# Mutating an antibody against a chromo shadow domain-containing protein

The target is a chromo shadow domain-containing protein from *Acrobeloides nanus*.

Target sequence: NEPTQKKATVETPKEKPKESYGITRSDAVDFIIGVKKDEHDEELEALVKYKNGNDEFIPTSIVAELAPKDLIQYYESRLRFLQA

Starting Fv (heavy chain H:, light chain L:, each numbered sequentially): VH: EVQLQQSGPELVRPGASMKISCKASGYTFTDFNMNWVKQSHGKNLEWIGLIDFGKGGTSYNQKFKGKATLTVDKSSSTAYMELLSLTSEDSAVYYCARIIILILTEEDESYWGQGTTLTVSS VL: QAVVTQESALTTSPGETVTLTCRSSTGAGITVYHANWVQEKPDHLFTGLIGGKNNRSPGVPARFSGSLIGDKAALTITGAQTEDEAIYFCALLDSGHWVFGGGTKLTVL

Backbone model:
């Protein structure tokens, strides 16, 4: 059962420059649709919906820097406390 | 115990509009997005779009922009989809569905409504 | 826009292992995190099976598992049961949009 990072992981697998993301170009964030692990199961990415109608996955470290309130609001609405 | 209960079947005339409701119960609905899906007669499924219950933000499949409008009523835990300028090609079964991309919760379940059959008849 | 392709039909027998596949025409969205598997039983009864990080929904039998095989997402049923007879759809997340495959009708005889 061989793991394969084939065409489905086409781009250079790591982070794109911060400048490539719409939030660095003053695209206003509408809301965060969801958060997932990246294809390497190492980092979180947020699916950011912009008010201009575009969306993209952005590492949450970058979202935390450039749109922290949107990320905090997303996390707060999804918190679950696991205590038995 | 999660339930998504949709409004009943509709027969409408071409050119009209209609609104389908989806009442959520059994979970904290403001924590999740609500997705809408069209099932055509050939059993194909098409994603229409989603709406965030909390903020009301929407994302649409381009094919359905101008055709579908998604809204929520937080006080009644109900999501709505309005379909505009109906034609016979809009005849289908429509579903609301909680489809999850969340990995920060342990409850990564998807739930589907029972479907609402729309017939557009001239 | 990606086109998601699944086998139209497969036949298996109780106790056998069967694998359903799901392929994107562009390769977009093929990761375990972007594939969702949904079961449709008669009268439009949809049940989510596998989502996210290959997570089975609560109540879904352990015989269902998701994986990647080459350039395809795969749903494997290890030890199929007669009640697994159903239509199985995959959905891939492509640039923030869910794209559904055409569904695979699984017959268990």
């Amino acid at each position: 059962n061989e793991p394969t990072q084939k065409k489905a992981t086409v781009e250079t697998p790591k982070e794109k420059p911060k400048e490539s993301y719409g939030i660095t170009r003053s695209d206003a964030v509408d809301f965060i649709i969801g958060v997932k692990k990246d294809e390497h199961d190492e980092e979180l990415e947020a699916l950011v919906k912009y008010k201009n109608g575009n969306d993209e996955f952005i590492p949450t470290s970058i979202v935390a820097e450039l749109a922290p309130k949107d990320l905090i609001q997303y996390y707060e609405s999804r918190l679950r406390f696991l205590q038995a | 115990e999660v339930q998504l209960q949709q409004s009943g079947p509709e027969l409408v005339r071409p050119g009209a509009s209609m609104k389908i409701s989806c009442k959520a119960s059994g979970y904290t609905f403001t924590d999740f997005n609500m997705n809408w899906v069209k099932q055509s007669h050939g059993k194909n499924l098409e994603w229409i779009g989603l709406i965030d219950f909390g903020k009301g933000g929407t994302s649409y499949n381009q094919k359905f922009k101008g055709k579908a409008t998604l809204t929520v009523d937080k006080s009644s835990s109900t999501a709505y989809m309005e379909l505009l300028s109906l034609t016979s090609e809009d005849s289908a079964v429509y579903y609301c569905a909680r489809i999850i991309i969340l990995i920060l919760t342990e409850e990564d379940e998807s739930y589907w409504g029972q479907g609402t059959t729309l017939t557009v008849s001239s | 826009q990606a086109v998601v392709t699944q086998e139209s039909a497969l036949t298996t027998s109780p106790g056998e292992t069967v694998t359903l596949t799901c392929r994107s025409s562009t390769g977009a969205g093929i990761t375990v995190y972007h594939a969702n598997w949904v079961q449709e039983k008669p009268d439009h009864l949809f049940t989510g099976l596998i989502g996210g990080k290959n997570n089975r929904s609560p109540g879904v039998p352990a015989r269902f598992s998701g994986s990647l095989i080459g350039d395809k997402a795969a749903l494997t049923i290890t030890g199929a049961q007669t009640e697994d007879e159903a239509i199985y759809f995959c959905a891939l997340l492509d640039s923030g949009h869910w794209v559904f495959g055409g569904g695979t009708k699984l017959t268990v005889l």

All structures and binding effects here are model predictions, not experimental findings.

## Step 1: H:G57Y/H:I101L

The starting design, our first parent, has no reliable pose, so its contacts are unknown. Which way does binding move with a tyrosine in CDR-H2 and a leucine for isoleucine in CDR-H3?

Prediction: Binding deteriorates. The variant's placement is also uncertain, leaving no contacts to explain the drop. The parent stays.

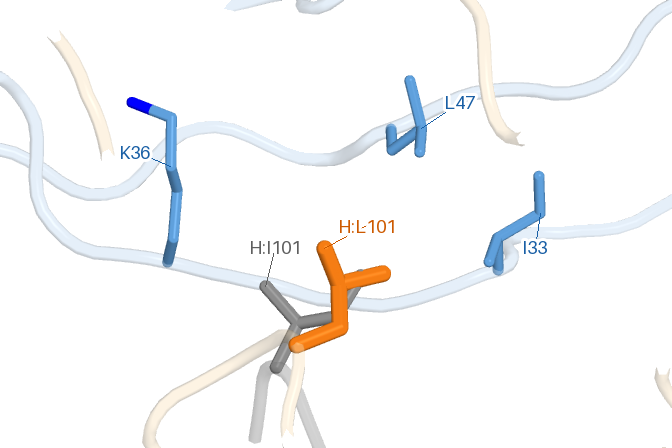
H:I101L near target Ile33, Lys36 and Leu47, with the old side chain gray, the new one orange and target residues blue. These views use one predicted model apiece and draw its polar contacts as dashes; a bond that most other predictions lack is treated as absent in the text.

## Step 2: H:K55Y/H:G57F

Is it worth replacing a lysine and a glycine in CDR-H2 with aromatic residues?

Prediction: Probably not, as binding falls. The rings offer more surface to bury, but no dependable pose emerges, and neither is kept.

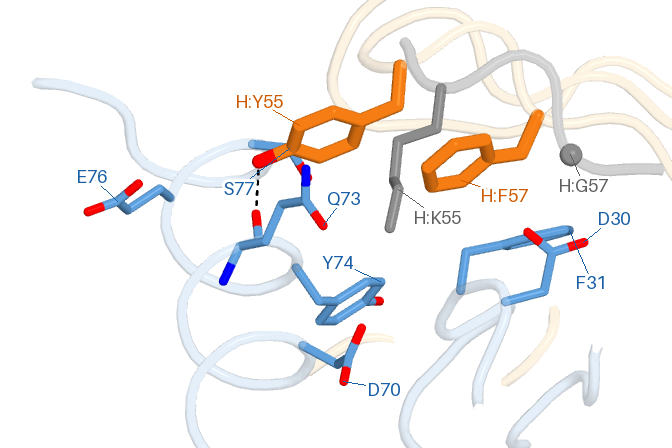
H:K55Y/H:G57F with target residues including Asp30, Phe31 and Gln73.

## Step 3: H:D52Y/H:S59E/H:I103L/L:T31F

These mutations add rings to CDR-H2 and CDR-L1, relocate a negative charge within CDR-H2 and reshape a CDR-H3 side chain. How does the variant compare in affinity?

Prediction: It falls short of the parent. With docking unresolved, no single mutation can be blamed.

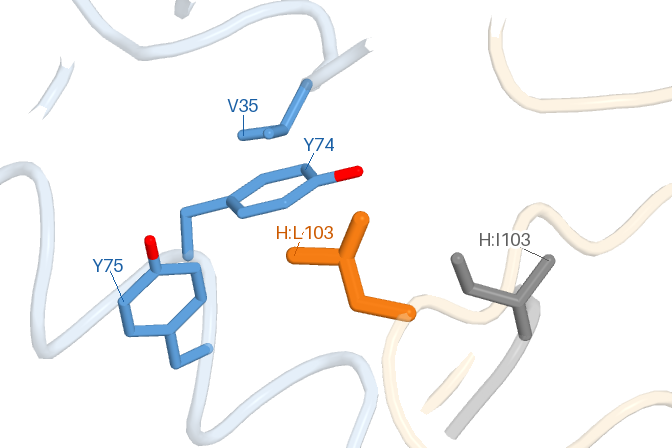
H:I103L near target Val35, Tyr74 and Tyr75, with the parent overlaid on the variant's pose.

## Step 4: H:I103F/L:S95F

Would a phenylalanine in each of CDR-H3 and CDR-L3 tighten or loosen the grip?

Prediction: Loosen it. The added hydrophobic bulk yields no settled binding mode, and the parent stands.

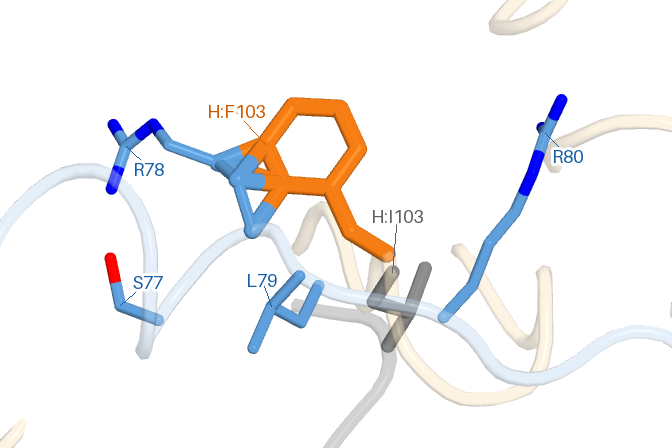
H:I103F near target Ser77, Arg78 and Arg80, with the parent superimposed on the variant's pose.

## Step 5: H:G57T/H:I101T/H:L102I/L:Y33R

Here CDR-H2 and CDR-H3 each gain a threonine, H:Leu102 becomes its isomer, and CDR-L1 trades a ring for a positive charge. If only improved binding counts, does this qualify?

Prediction: It doesn't; binding goes down. The structure is too uncertain to say why.

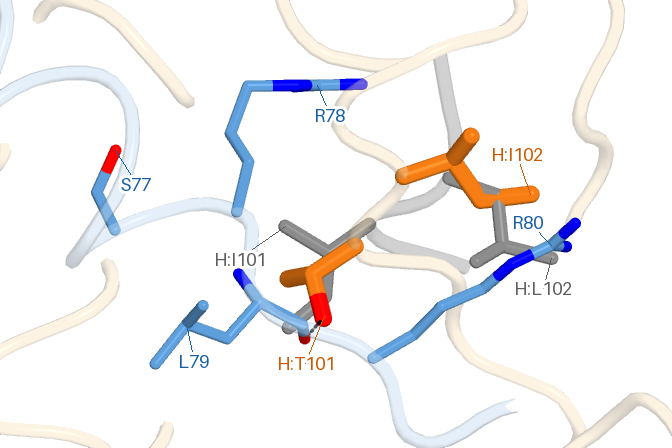
H:I101T/H:L102I near target Ser77, Arg78 and Arg80, with the parent laid over the variant's pose.

## Step 6: H:D52E/L:S95F

This pair lengthens an acidic CDR-H2 side chain and puts a ring in CDR-L3. Does it compromise binding?

Prediction: Yes, binding is compromised, and the pose stays unclear. Both L:S95F variants have lost ground, though each carries another mutation.

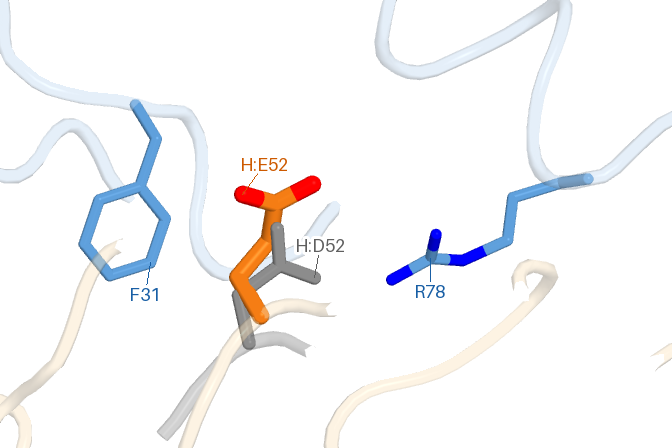
H:D52E beside target Phe31 and Arg78.

## Step 7: H:S59I/H:L104I

Isoleucine replaces a small hydroxyl-bearing residue in CDR-H2 and a leucine in CDR-H3. In which direction does binding shift?

Prediction: Downward. There are no trustworthy contacts to interpret, and both mutations are dropped.

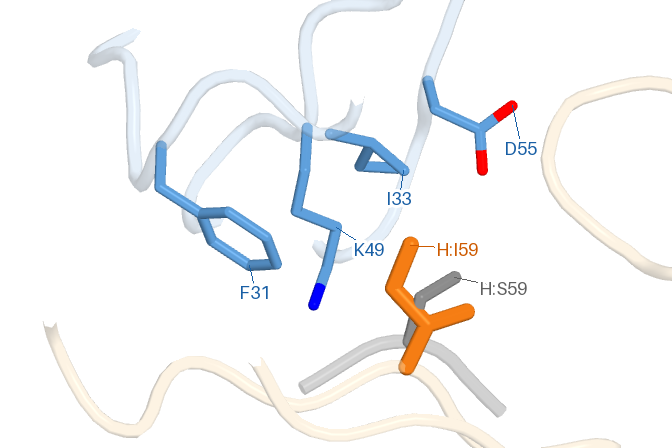
H:S59I among target Phe31, Ile33, Lys49 and Asp55.

## Step 8: H:G57Q/L:G96K

Glycines in CDR-H2 and CDR-L3 give way to long polar side chains. Is that worthwhile?

Prediction: Probably not; binding declines. Glycine permits backbone shapes that other residues resist, which may matter, but the uncertain pose cannot confirm it.

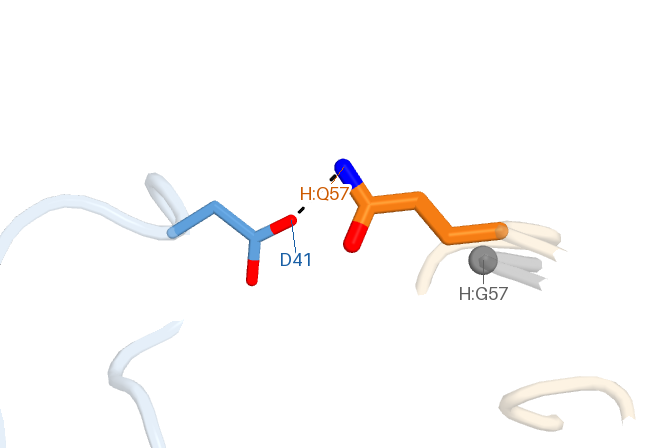
H:G57Q near target Asp41, with the parent overlaid on the variant's pose.

## Step 9: H:L104M/L:H34N

With a flexible methionine in CDR-H3 and an amide replacing a CDR-L1 histidine, how does affinity compare?

Prediction: It matches the parent closely. The pair seems tolerated but leaves docking unresolved, so the parent stays.

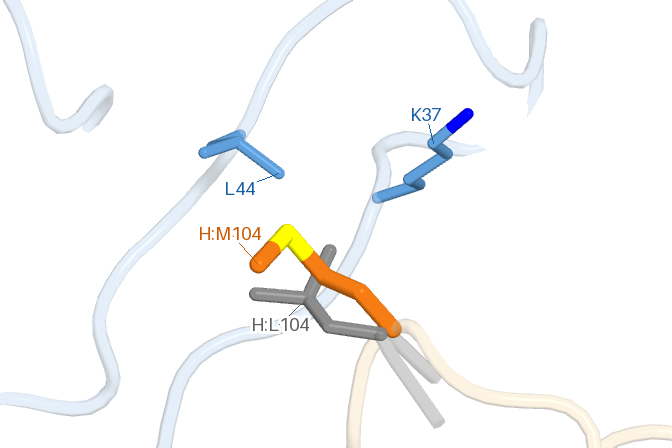
H:L104M near target Lys37 and Leu44, with the parent superimposed on the variant's pose.

## Step 10: H:I103V/L:G96Y

Does trimming a CDR-H3 side chain while adding a ring to CDR-L3 make the hold firmer or looser?

Prediction: Looser, with no clear pose to explain it. Leucine, phenylalanine and valine at H:103 have all appeared in losing combinations.

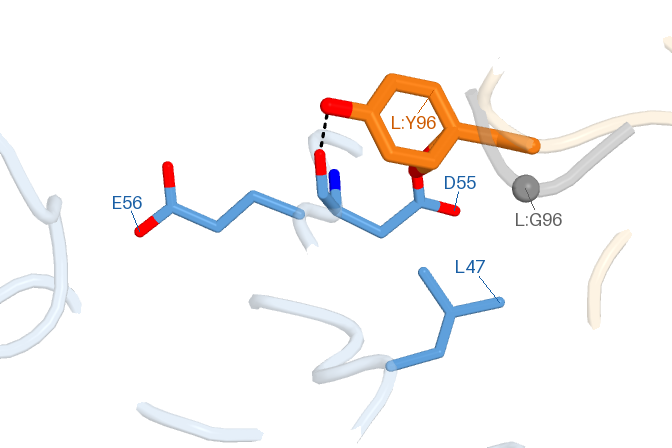
L:G96Y near target Leu47, Asp55 and Glu56.

## Step 11: L:G27I/L:T31P

Both mutations restrict the backbone freedom of CDR-L1. Do they make the cut for better binding?

Prediction: They don't; binding drops. Stiffening tends to help only when it holds a useful shape, and no credible pose appears here. The starting design remains the parent.

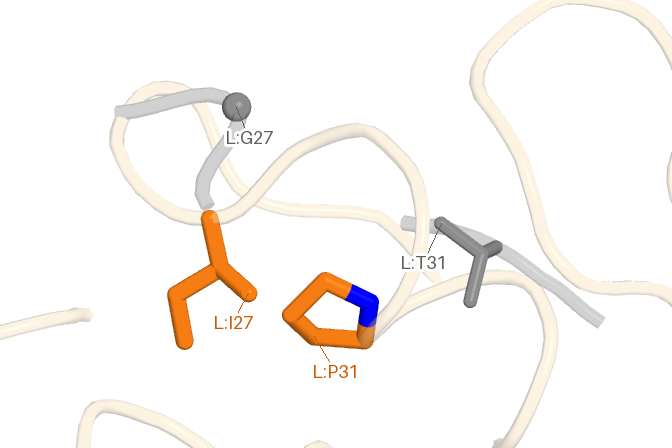
L:G27I/L:T31P with the parent laid over the variant's pose and no target residue close enough to draw.

## Step 12: H:F32Y/H:D52N/H:G54L/H:I101L

This set adds a hydroxyl in CDR-H1, removes a charge and adds a leucine in CDR-H2, and moves a side-chain branch in CDR-H3. Does binding suffer?

Prediction: It doesn't; it strengthens, and the variant becomes the parent.

A defined pose now appears. H:Tyr32 rests against target Arg78 and hydrogen-bonds to target Arg80. H:Asn52 meets target Phe31, H:Leu54 meets target Gln73, and H:Leu101 lies against target Lys36 and Phe57.

A neutral amide plausibly suits Phe31 better than a carboxylate does, while leucine can cover Phe57 and the hydrocarbon stem of Lys36. The credit is shared, however, and H:I101L was also part of the losing pair in step 1.

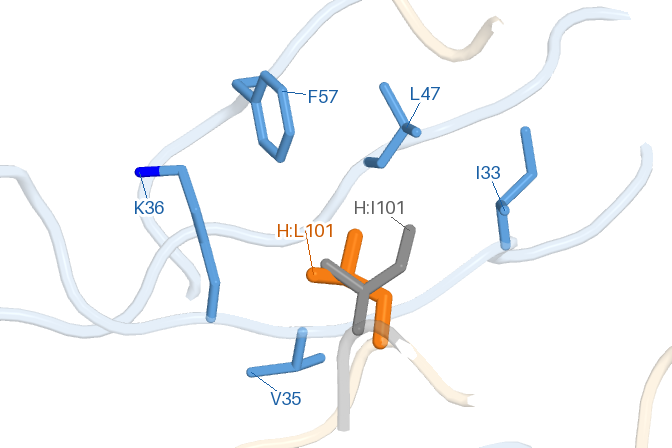
H:I101L among target Ile33, Val35, Lys36, Leu47 and Phe57.

## Step 13: H:D108V/L:T31S

H:Asp108 in CDR-H3 only grazes target Arg78, and L:Thr31 in CDR-L1 only brushes target Glu39. Which way does binding go with valine and serine in their places?

Prediction: Upward; binding improves, and both mutations carry forward.

H:Val108 makes no lasting target contact, and L:Ser31 remains marginal. Nearby, H:Glu107 gains a salt bridge to target Arg78, and L:Tyr33 shifts from target Lys37 to Glu39. The benefit may be indirect, with the loss of a neighboring acid helping H:Glu107 settle against the arginine.

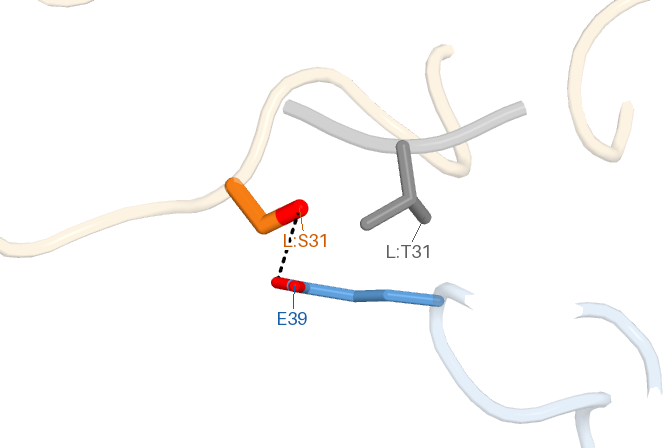
L:T31S near target Glu39, with the parent overlaid on the variant's pose.

## Step 14: H:D31Y/H:L102D

H:Asp31 in CDR-H1 touches target Ser77 and forms a salt bridge with target Arg80. H:Leu102 sits against target Val35, their backbones hydrogen-bonded. Is a switch to tyrosine and aspartate worth making?

Prediction: Probably not; binding falls, so the parent stays.

H:Tyr31 keeps the Ser77 contact and makes a backbone hydrogen bond with Arg78, but loses the salt bridge. H:Asp102 still touches Val35, without the backbone bond, and now hydrogen-bonds to target Tyr74 and pairs with Arg78. Meanwhile H:Glu107 loses Arg78. The new acid may simply displace an existing partner while paying to shed its water.

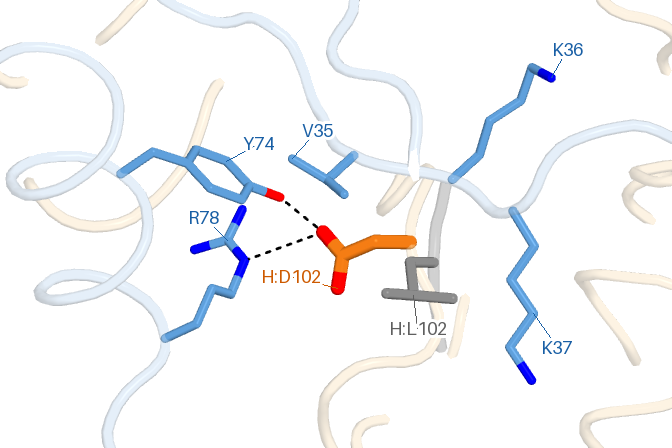
H:L102D among target Val35, Lys36, Lys37, Tyr74 and Arg78.

## Step 15: H:G57K/L:L93V

H:Gly57 skims target Asp30 and Phe31, while L:Leu93 in CDR-L3 leans on target Phe57. How does a variant with lysine and valine there compare?

Prediction: It falls far short of the parent.

The defined pose disappears. Lysine may crowd a spot that suits glycine, consistent with every H:57 replacement having been in a losing variant. The shorter valine might also fail to reach Phe57, and this pair cannot separate the two effects.

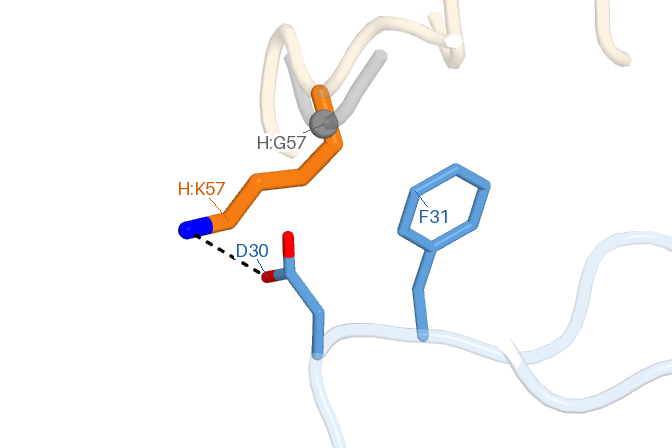
H:G57K beside target Asp30 and Phe31.

## Step 16: H:S59P/H:L102Y

H:Ser59 touches and hydrogen-bonds to target Lys49, and H:Leu102 holds target Val35 as before. Would proline and tyrosine tighten or loosen the grip?

Prediction: Loosen it greatly, and neither is kept.

Again the pose becomes unreliable. Proline removes the hydroxyl available to Lys49 and constrains the backbone, while tyrosine may be too bulky beside the target strand. Either could be responsible.

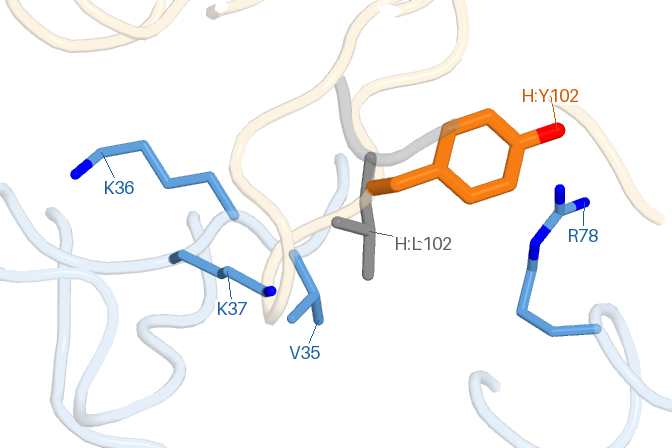
H:L102Y near target Val35, Lys36, Lys37 and Arg78, with the variant laid onto the parent's pose.

## Step 17: H:D31G/H:L102Q

H:Asp31 still engages target Ser77 and Arg80, and H:Leu102 target Val35. Do glycine and glutamine qualify as a binding improvement?

Prediction: They qualify; binding goes up, giving a new parent.

H:Gly31 makes only glancing contact with target Ser77 and Arg78. H:Gln102 lies along target Lys36 and hydrogen-bonds to the backbone of target Lys37, while H:Leu104 leaves Arg78 for Val35 and Lys37. The salt bridges from H:Asp31 and H:Glu107 to Arg80 are lost, as is a hydrogen bond from L:Tyr33 to target Asp41.

A better fit of CDR-H3 along the strand may outweigh those losses, with a slim, neutral amide suiting the exposed backbone. Neither mutation is tested alone.

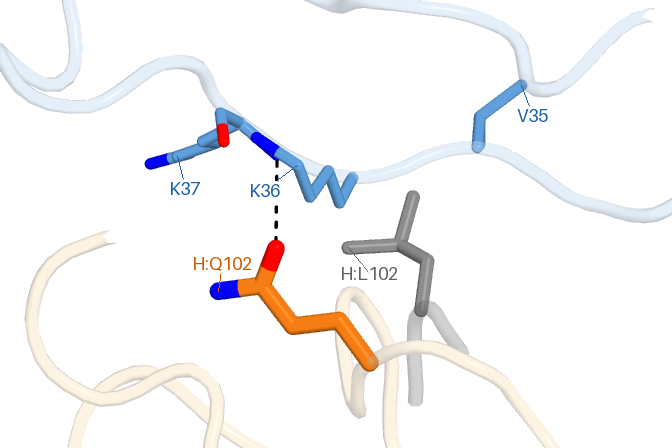
H:L102Q alongside target Val35, Lys36 and Lys37.

## Step 18: H:G31H/H:L101V

H:Gly31 sits lightly by target Ser77 and Arg78, while H:Leu101 spans target Gly34, Val35, Lys36 and Phe57. Do histidine and valine compromise binding?

Prediction: Yes, binding is compromised, and the parent stays.

H:His31 settles against Ser77, H:Glu107 regains Arg80, and L:His34 picks up target Lys37. But H:Val101 retains only Gly34. Its shorter reach probably costs more than those additions return, though the histidine may contribute.

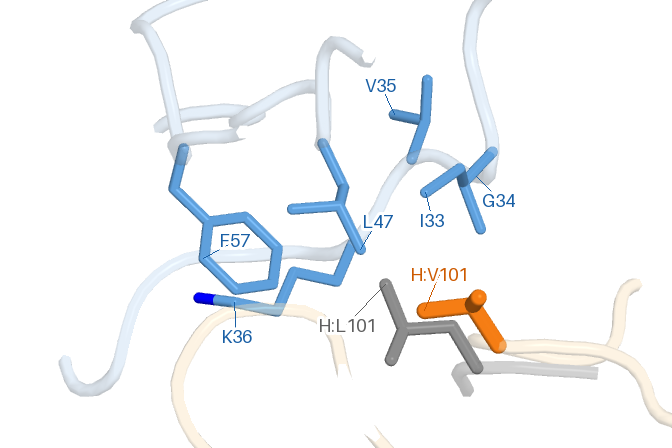
H:L101V with target Ile33, Gly34, Val35, Lys36, Leu47 and Phe57.

## The final design

The step 17 variant is the best overall, with a confidently modelled interface and far better predicted binding than the start. It carries H:D31G/H:F32Y/H:D52N/H:G54L/H:I101L/H:L102Q/H:D108V/L:T31S.

Final sequence: VH: EVQLQQSGPELVRPGASMKISCKASGYTFTGYNMNWVKQSHGKNLEWIGLINFLKGGTSYNQKFKGKATLTVDKSSSTAYMELLSLTSEDSAVYYCARIILQILTEEVESYWGQGTTLTVSS VL: QAVVTQESALTTSPGETVTLTCRSSTGAGISVYHANWVQEKPDHLFTGLIGGKNNRSPGVPARFSGSLIGDKAALTITGAQTEDEAIYFCALLDSGHWVFGGGTKLTVL

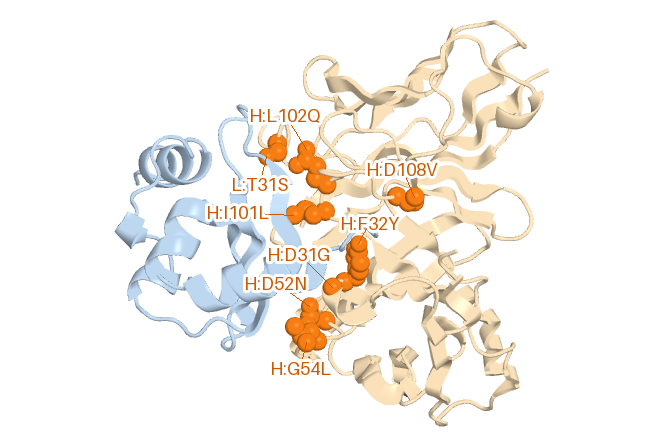
The whole final complex, with the target pale blue, the binder pale orange and side chains that differ from the start as orange spheres.

## What this target wants

The predictions favor a binder that follows the target strand from Ile33 to Lys37. That calls for hydrophobic side chains with enough reach: H:Leu101 across the strand and onto Phe57, L:Leu93 also on Phe57, and H:Leu104 on Val35 and Lys37. The amides of H:Asn33 and H:Gln102 suit the target backbone at Ile33 and Lys37, while L:His34 flanks Lys36.

In CDR-H2, H:Leu50, neutral H:Asn52 and H:Lys55 surround target Phe31, with the lysine also bonding to the backbone of target Asp30. The small, polar H:Ser59 serves target Lys49. On the target helix, H:Leu54 covers Gln73 and the H:Tyr32 ring meets Arg78. Complementary charges pair H:Glu107 with target Arg78 and L:Lys53 with target Asp41.

Since every mutation came in a combination, the cautions are tentative. The predictions favor keeping glycine at H:57 and serine at H:59, and avoiding shorter side chains at H:101 and L:93, rings at H:31, and an acid or bulky aromatic at H:102.